# Reshaping a minibinder for a bacterial DUF6036 protein

A loop phenylalanine, preceded by glutamine and arginine, marks the binding site on this bacterial DUF6036 domain-containing protein. The binder was a 78-residue miniprotein. All structures were computed, and every statement about binding is a prediction from a modeled interface, not a measurement.

Target sequence: MELHSIEEIAKVLNAEKIRYIVVGGLAVNAHGYQRFTNDIDLVISLEPDNIRRALYALISIGYNPSVPISPEDFAVAENRATWHEEKSMLVLKLWSDSHRRTPINVFIREPFDFDAEWEKVIYTAMGDVAKIPILSYNALIRMKEEAGREKDLLDISALRKLDPYRS

Starting binder: DDDEEVQFLLYNALQYAKANGISPKDAKNYLIRVLRRIFDALDDPDDPDVSILRAFTYNELLSYVENNPEFSEFLEEQ

A model of the two together, with the target as the first chain:
């Protein structure tokens, strides 16, 4: 992924006052474990207005859904439940010709209590963007424990061992 | 390309070091460990395109960190 693309994504989301939390590999990097990651993984508040503003903001900088799902379709909770139950869908992937190296994954369900975790986010800076909300350490560990893939277990192990200033 | 991906991870490492008040010495050592892990992860004996990993010794990693503009900026902020 590219710093410029992350900067543009965060700028447009912050300008629209979107409630979003960065999770996944970029969140792992923000907590000190530097390993390659390709996608920016987002959990957004699933309030219909927040969904519409978030997805239209991302479209405005050149992102498009990888499947024929509009922001209005995504805003309907019953649609998201159906996609999860019938298609085993976890995220809506967004792709851009202008940001080819930084695809976006937007979660269609809350993997944690969003309102509770929103109060616990840490902030990181990326280029000219001062405040990018990152999932808390404890919630990130829990989310990876629930996912349970080999790469998630490696991330957990690395995050728990990382303390460059205490060794 | 791969150099941009490495530069991005070094940038993230320095943002982490700033946020946690890590000393210049410890930050340098942290960046060297980050580079070593990245190059070890790229070193696949079944992949003939891992020549970048074979070119880097400890002294080359040290030079890579010390010549990094983001690391120089970190030092000035201390």

The binder's first helix lay across the site, running from target Arg101 past Phe36 to His31, while its second helix met Gly32, Gln34 and Phe36. Each variant carried two binder replacements and was compared with the working design, the best one up to that point.

## Leucine 9 to tryptophan, isoleucine 22 to tyrosine

Leu9 rested against target Gln34, Arg35 and Phe36, and the loop residue Ile22 against target Pro164 and Tyr165. Predicted binding was sharply reduced. No reliable complex emerged, perhaps because one or both rings were too bulky.

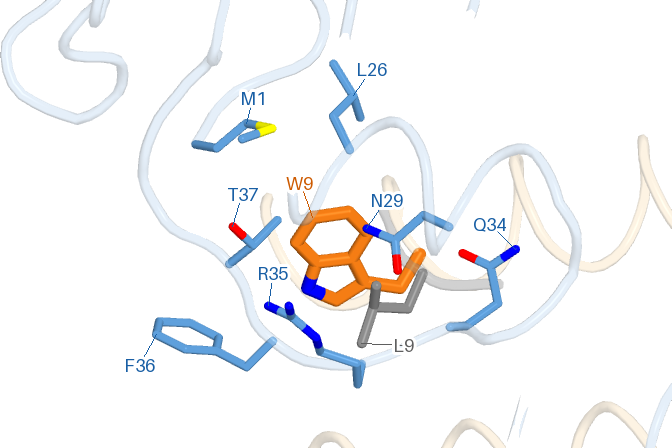
Leucine 9 to tryptophan near target Gln34, Arg35 and Phe36, with the old side chain gray, the new one orange and target residues blue. Here and below, any dashes link polar atoms that lie close in one sampled model; the description keeps to bonds found in a majority of the models.

## Isoleucine 38 to leucine, alanine 41 to glutamate

In the second helix, Ile38 touched target Phe36, while Ala41 had no steady partner. Predicted binding was greatly improved, and this became the working design.

Leu38 still met Phe36, and Glu41 made no lasting contact. Binder Val6 now joined the packing around Phe36, and binder Arg37 lay against target Tyr33 and hydrogen-bonded to the Gln34 backbone, although binder Tyr16 lost target Pro164. Leucine's different branching may have seated the helix better, but the two replacements were not separated.

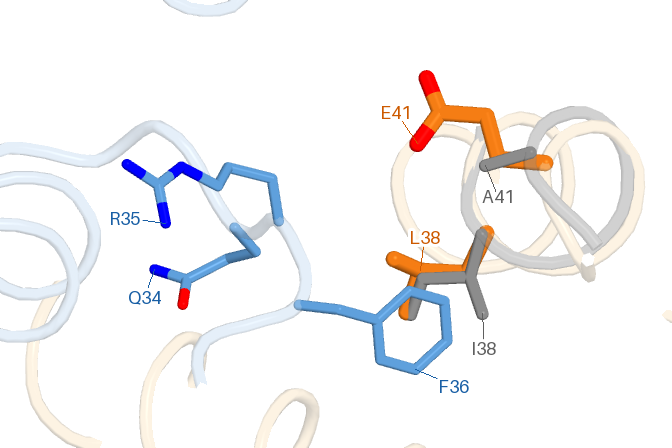
Isoleucine 38 to leucine and alanine 41 to glutamate, with target Gln34, Arg35 and Phe36.

## Arginine 33 to isoleucine, leucine 42 to phenylalanine

Arg33 grazed target Asp163, and Leu42, in a loop, leaned on target Phe36. The pair greatly reduced predicted binding. Neither new side chain held a contact, and binder Val6 lost Phe36, suggesting that the cluster around that ring had loosened.

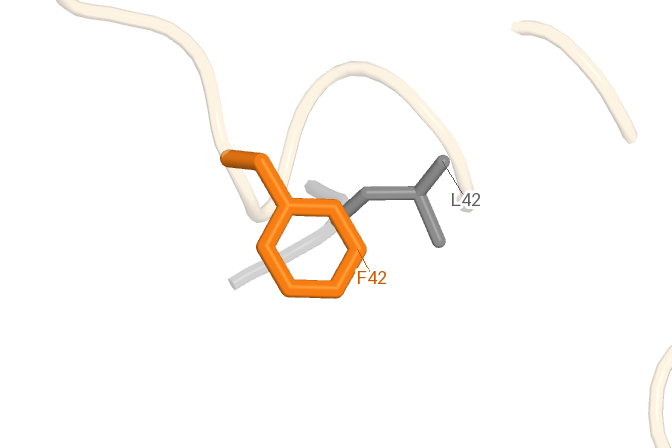
Leucine 42 to phenylalanine, with the old binder laid onto the new pose and no target residue near enough to draw.

## Phenylalanine 8 to leucine, tyrosine 11 to lysine

Phe8 sat on a hydrophobic patch formed by target Met1, Leu3, Ile6 and Leu26. Tyr11 covered target Leu3 and Met126 and hydrogen-bonded to the Gly127 backbone. Predicted binding fell steeply, and the binder could not be placed with confidence. Removing both rings probably left too little to cover this nonpolar surface.

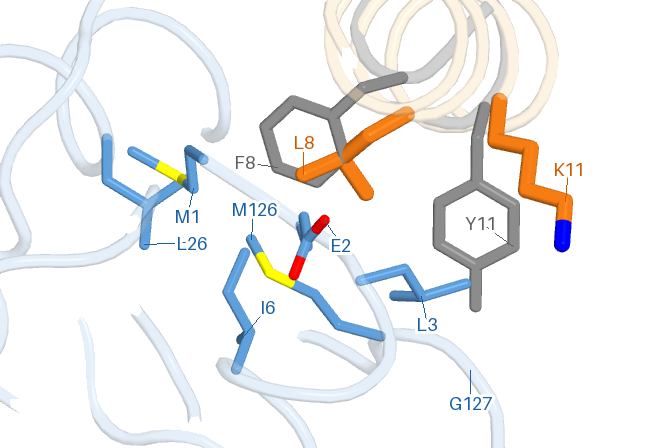
Phenylalanine 8 to leucine and tyrosine 11 to lysine, with target Leu3, Ile6, Leu26 and Met126.

## Leucine 9 to tyrosine, tyrosine 16 to methionine

Leu9 contacted target Arg35 and Phe36, while Tyr16 lay on target His31, Gly32 and Tyr165. Here predicted binding was much reduced, with no dependable pose. A ring may have crowded position 9, or flexible methionine may have replaced a flat aromatic face poorly.

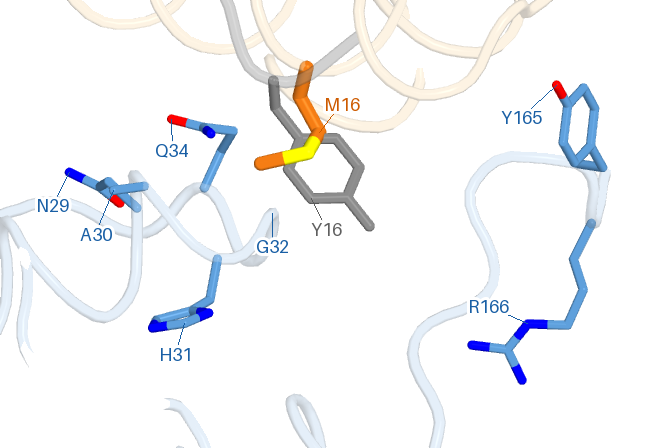
Tyrosine 16 to methionine, with target His31, Gly32 and Tyr165.

## Glutamate 4 to aspartate, leucine 42 to methionine

Glu4 formed a salt bridge with target Arg101 but also sat near the like-charged target Glu2. Leu42 touched target Phe36. Predicted binding was essentially unchanged, so the working design stayed. Asp4 kept the bridge without the close approach to Glu2, while Met42 only brushed Phe36. Either both replacements were mild or their effects canceled.

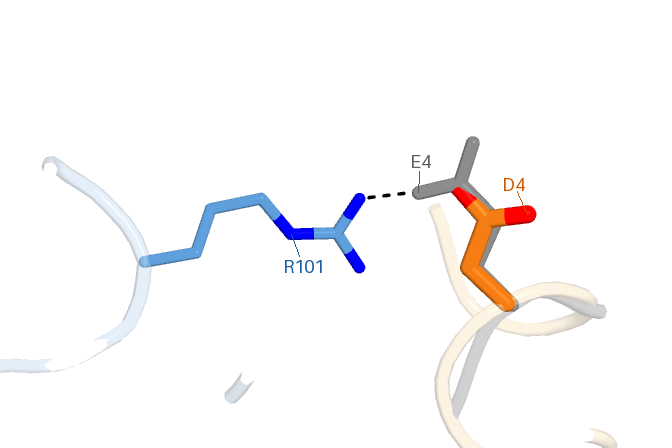
Glutamate 4 to aspartate, with target Arg101.

## Phenylalanine 8 to glutamine, isoleucine 22 to leucine

Phe8 covered the target's Leu3 patch, whereas Ile22 by now had no steady partner. A large reduction in predicted binding followed, and no trustworthy complex formed. Glutamine was the likelier cause, since a polar amide gains little among hydrocarbon side chains.

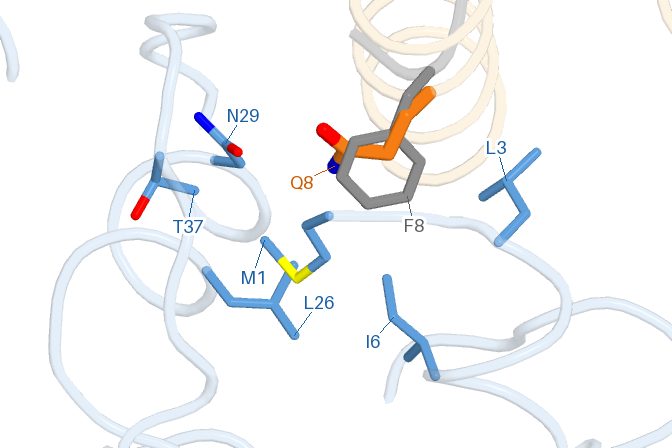
Phenylalanine 8 to glutamine, with target Met1, Leu3, Ile6 and Leu26.

## Tyrosine 11 to tryptophan, arginine 37 to lysine

Both original residues hydrogen-bonded to the target backbone, Tyr11 at Gly127 and Arg37 at Gln34, and both also made packing contacts. Predicted binding dropped markedly, leaving the pose uncertain. Tryptophan lacks tyrosine's hydroxyl and lysine lacks arginine's flat guanidinium group, so either could have broken a precisely placed bond.

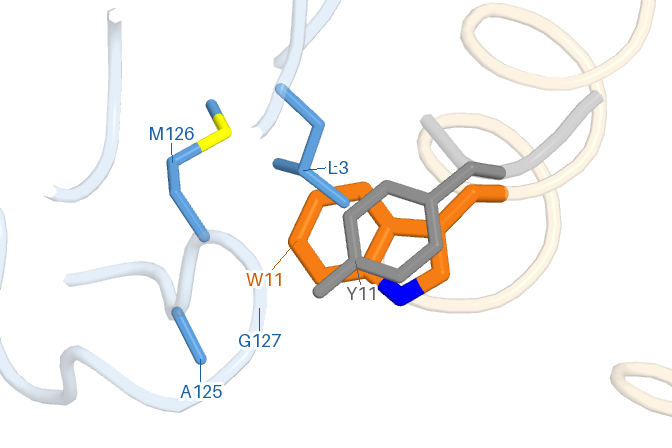
Tyrosine 11 to tryptophan, with target Leu3, Met126 and Gly127.

## Tyrosine 11 to leucine, alanine 13 to serine

Tyr11 reached target Leu3, Met126 and Gly127, and Ala13 sat against target Gln34. This variant had greatly reduced predicted binding and no settled position. Leucine's side chain cannot hydrogen-bond, and serine favors helices less than alanine does; either may have mattered.

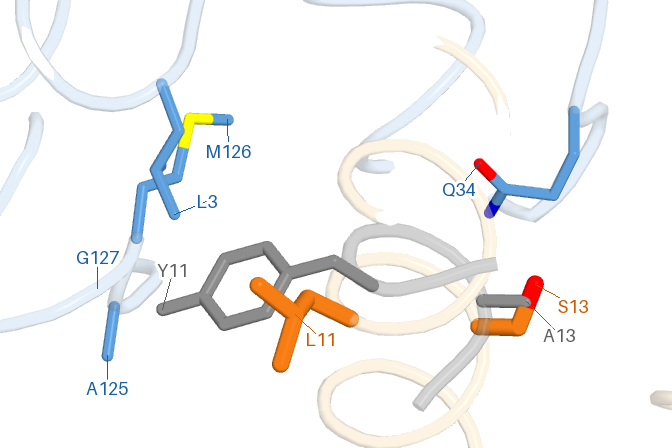
Tyrosine 11 to leucine and alanine 13 to serine, with target Gln34, Met126 and Gly127.

## Glutamate 5 to glutamine, leucine 38 to asparagine

Glu5 paired with target Arg101, hydrogen-bonded to the target's Met1 backbone and, like Leu38, touched target Phe36. Predicted binding was strongly reduced.

Both amides still met Phe36. Gln5 hydrogen-bonded to target Asn38, and the binder's new Asn38 to the backbone of target Gln34 and Phe36. These bonds apparently did not repay the loss of a salt bridge and a hydrophobic side chain. Polar groups must shed water to pair, so extra hydrogen bonds need not help.

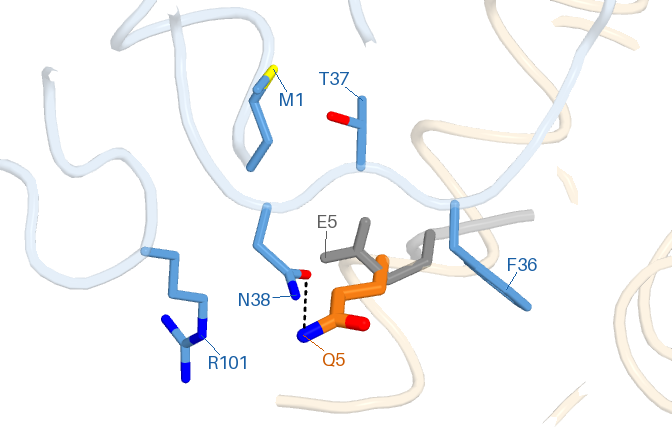
Glutamate 5 to glutamine, with target Met1, Phe36, Asn38 and Arg101.

## Alanine 13 to valine, tyrosine 30 to leucine

Ala13 touched target Gln34, while Tyr30 hydrogen-bonded to that residue and to the target's Gly32 backbone. The replacements reduced predicted binding severely, and no credible pose remained. Leucine could not supply those bonds, and branched valine may have crowded Gln34.

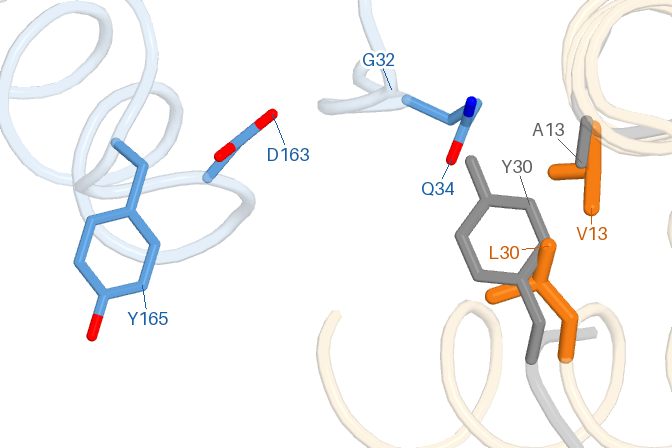
Tyrosine 30 to leucine and alanine 13 to valine, with target Gly32 and Gln34.

## Phenylalanine 8 to leucine, tyrosine 16 to phenylalanine

Phe8 occupied the target's Leu3 patch, and Tyr16 lay over target His31, Gly32 and Tyr165. Predicted binding held about level, and the variant was not adopted.

Leu8 reached only Met1 and Leu3, whereas Phe16 kept all three partners, suggesting that the hydroxyl was dispensable. Binder Asn20 gained hydrogen bonds to target Ser167, though binder Glu5 and Tyr11 each lost a contact. Since Leu8 was tolerated here, lysine 11 became the stronger suspect in their earlier pairing.

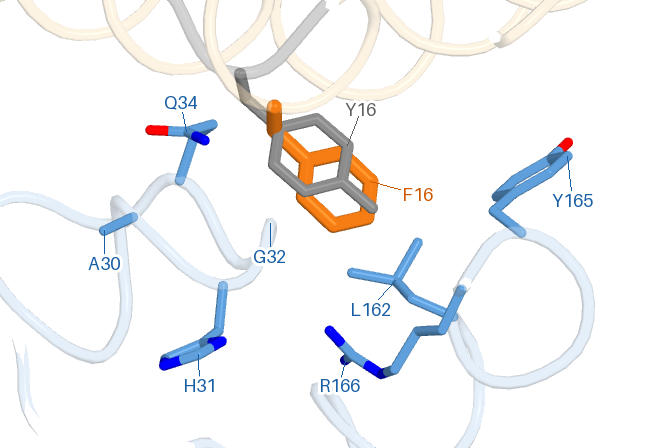
Tyrosine 16 to phenylalanine, with target His31, Gly32 and Tyr165.

## Valine 6 to tryptophan, phenylalanine 8 to tyrosine

Val6 bordered target Phe36, and Phe8 faced target Met1, Leu3, Ile6 and Leu26. Predicted binding was far weaker, without a reliable pose. Tryptophan may have overfilled the space beside Phe36, or tyrosine may have buried a hydroxyl in the nonpolar patch.

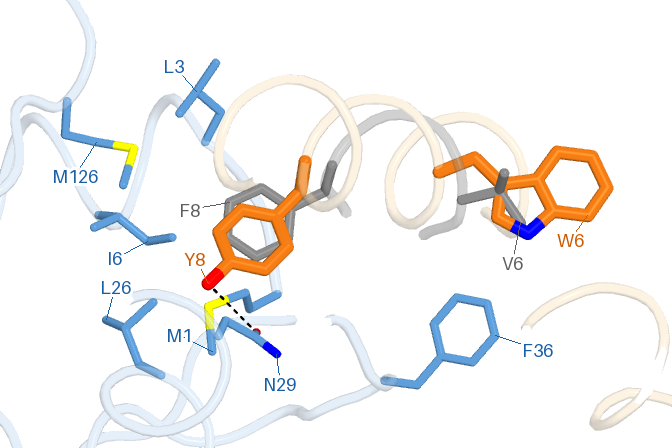
Phenylalanine 8 to tyrosine and valine 6 to tryptophan, with target Leu3, Ile6, Leu26 and Phe36.

## Alanine 13 to glutamine, asparagine 20 to threonine

Ala13 abutted target Gln34, and Asn20 just reached target Arg166. Predicted binding was heavily reduced, and the complex was poorly defined. Serine, valine and glutamine at position 13 had now all accompanied large losses, hinting at room for only a methyl group, though none was tested alone.

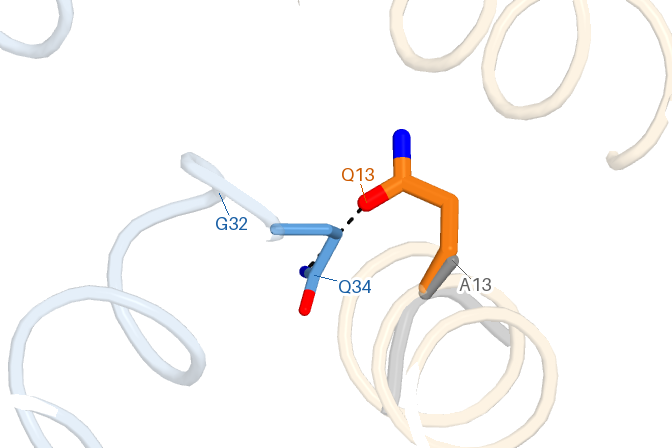
Alanine 13 to glutamine, with target Gly32 and Gln34.

## Glutamate 5 to leucine, tyrosine 30 to serine

Glu5 engaged target Met1, Phe36 and Arg101, and Tyr30 bonded to target Gly32 and Gln34. The result was a deep reduction in predicted binding, with no secure placement. Leucine removed the charge, and serine's hydroxyl was probably too close to the helix to stand in for tyrosine's.

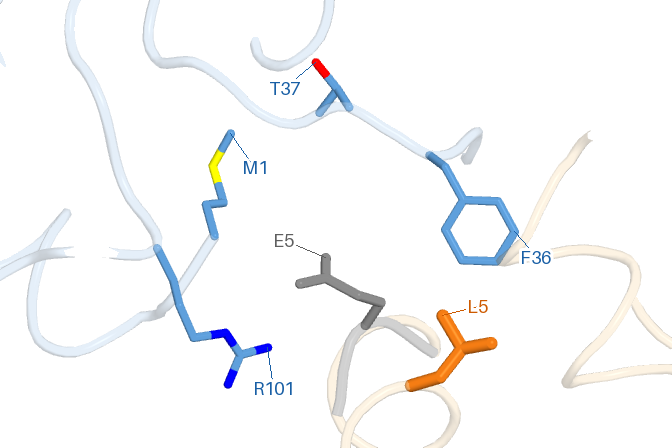
Glutamate 5 to leucine, with the variant laid onto the earlier pose beside target Met1, Phe36 and Arg101.

## Tyrosine 16 to phenylalanine, alanine 19 to arginine

Tyr16 covered target His31, Gly32 and Tyr165, while Ala19, nearly a helical turn along, had no steady contact. Predicted binding was improved, and this variant became the working design.

Phe16 kept the same partners. Arg19 hydrogen-bonded to the backbone of target Ala30 and lay against target Ile122, a use suited to its long stem and polar tip. Binder Asn20 again bonded to target Ser167, and binder Tyr11 traded its contact with target Leu3 for a bond to the Ala125 backbone. Arginine plausibly extended the interface, but Phe16 may have shared in the gain.

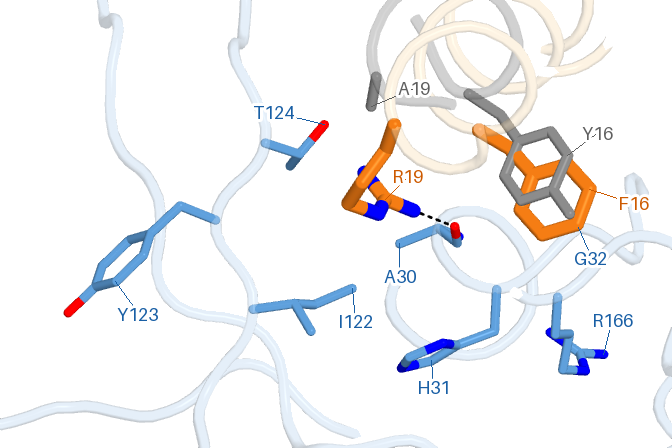
Tyrosine 16 to phenylalanine and alanine 19 to arginine, with target Ala30, His31, Gly32 and Ile122.

## Aspartate 1 to serine, asparagine 12 to isoleucine

Asp1 lightly touched target Arg101, and Asn12, midway along the first helix, rested on target Asn29. Predicted binding was greatly reduced. The binder shifted, neither new residue kept a contact, and binder Glu4, Leu9 and Tyr11 lost target Arg101, Arg35 and Met126, respectively. Branched, nonpolar isoleucine may have fitted poorly against Asn29.

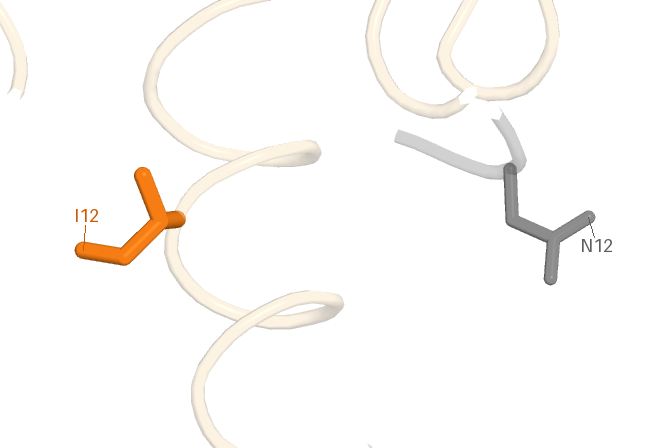
Asparagine 12 to isoleucine, with the old binder laid onto the new pose and no target residue within drawing range.

## Leucine 9 to serine, valine 34 to glutamate

Leu9 spanned target Gln34, Arg35 and Phe36, and binder Val34 also pressed on Gln34. Predicted binding declined sharply, and no convincing pose was found. Both replacements put polar groups where hydrocarbon had packed, probably undermining the center of the interface.

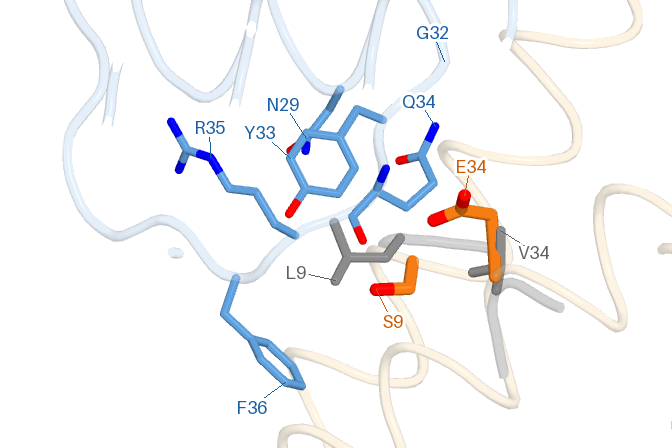
Leucine 9 to serine and valine 34 to glutamate, with the variant laid onto the earlier pose beside target Gln34, Arg35 and Phe36.

## The resulting design

The best design carried isoleucine 38 to leucine, alanine 41 to glutamate, tyrosine 16 to phenylalanine and alanine 19 to arginine. Its modeled interface was confident, and its predicted binding was greatly improved over the start.

Final binder: DDDEEVQFLLYNALQFAKRNGISPKDAKNYLIRVLRRLFDELDDPDDPDVSILRAFTYNELLSYVENNPEFSEFLEEQ

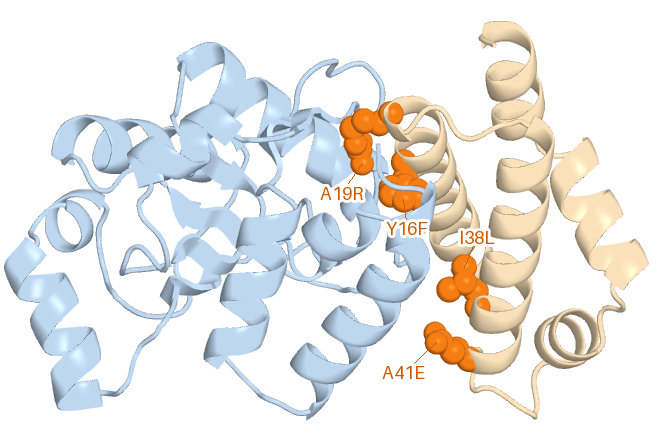
The final complex, with the target pale blue, the binder pale orange and the replaced side chains as orange spheres.

## What the target asks of a binder

Because replacements came in pairs, preferences at single positions remain inferences. The predictions favored aliphatic side chains around target Gln34 and Phe36, supplied by binder Val6, Leu9, Val34, Leu38 and Leu42, with a small Ala13 alongside. The target's Leu3 patch suited a nonpolar residue at binder position 8, where phenylalanine covered more than leucine. A ring at position 16 suited target His31 and Tyr165.

Around this packing, the predictions favored binder Tyr11, Arg19, Tyr30 and Arg37, all long enough to hydrogen-bond to the target backbone. They also favored keeping Asn12 against target Asn29 and acids at positions 4 and 5 opposite target Arg101. The changes to avoid were large rings or polar groups in the aliphatic cluster, a polar residue at position 8, anything larger than alanine at 13, and loss of the tyrosines at 11 and 30.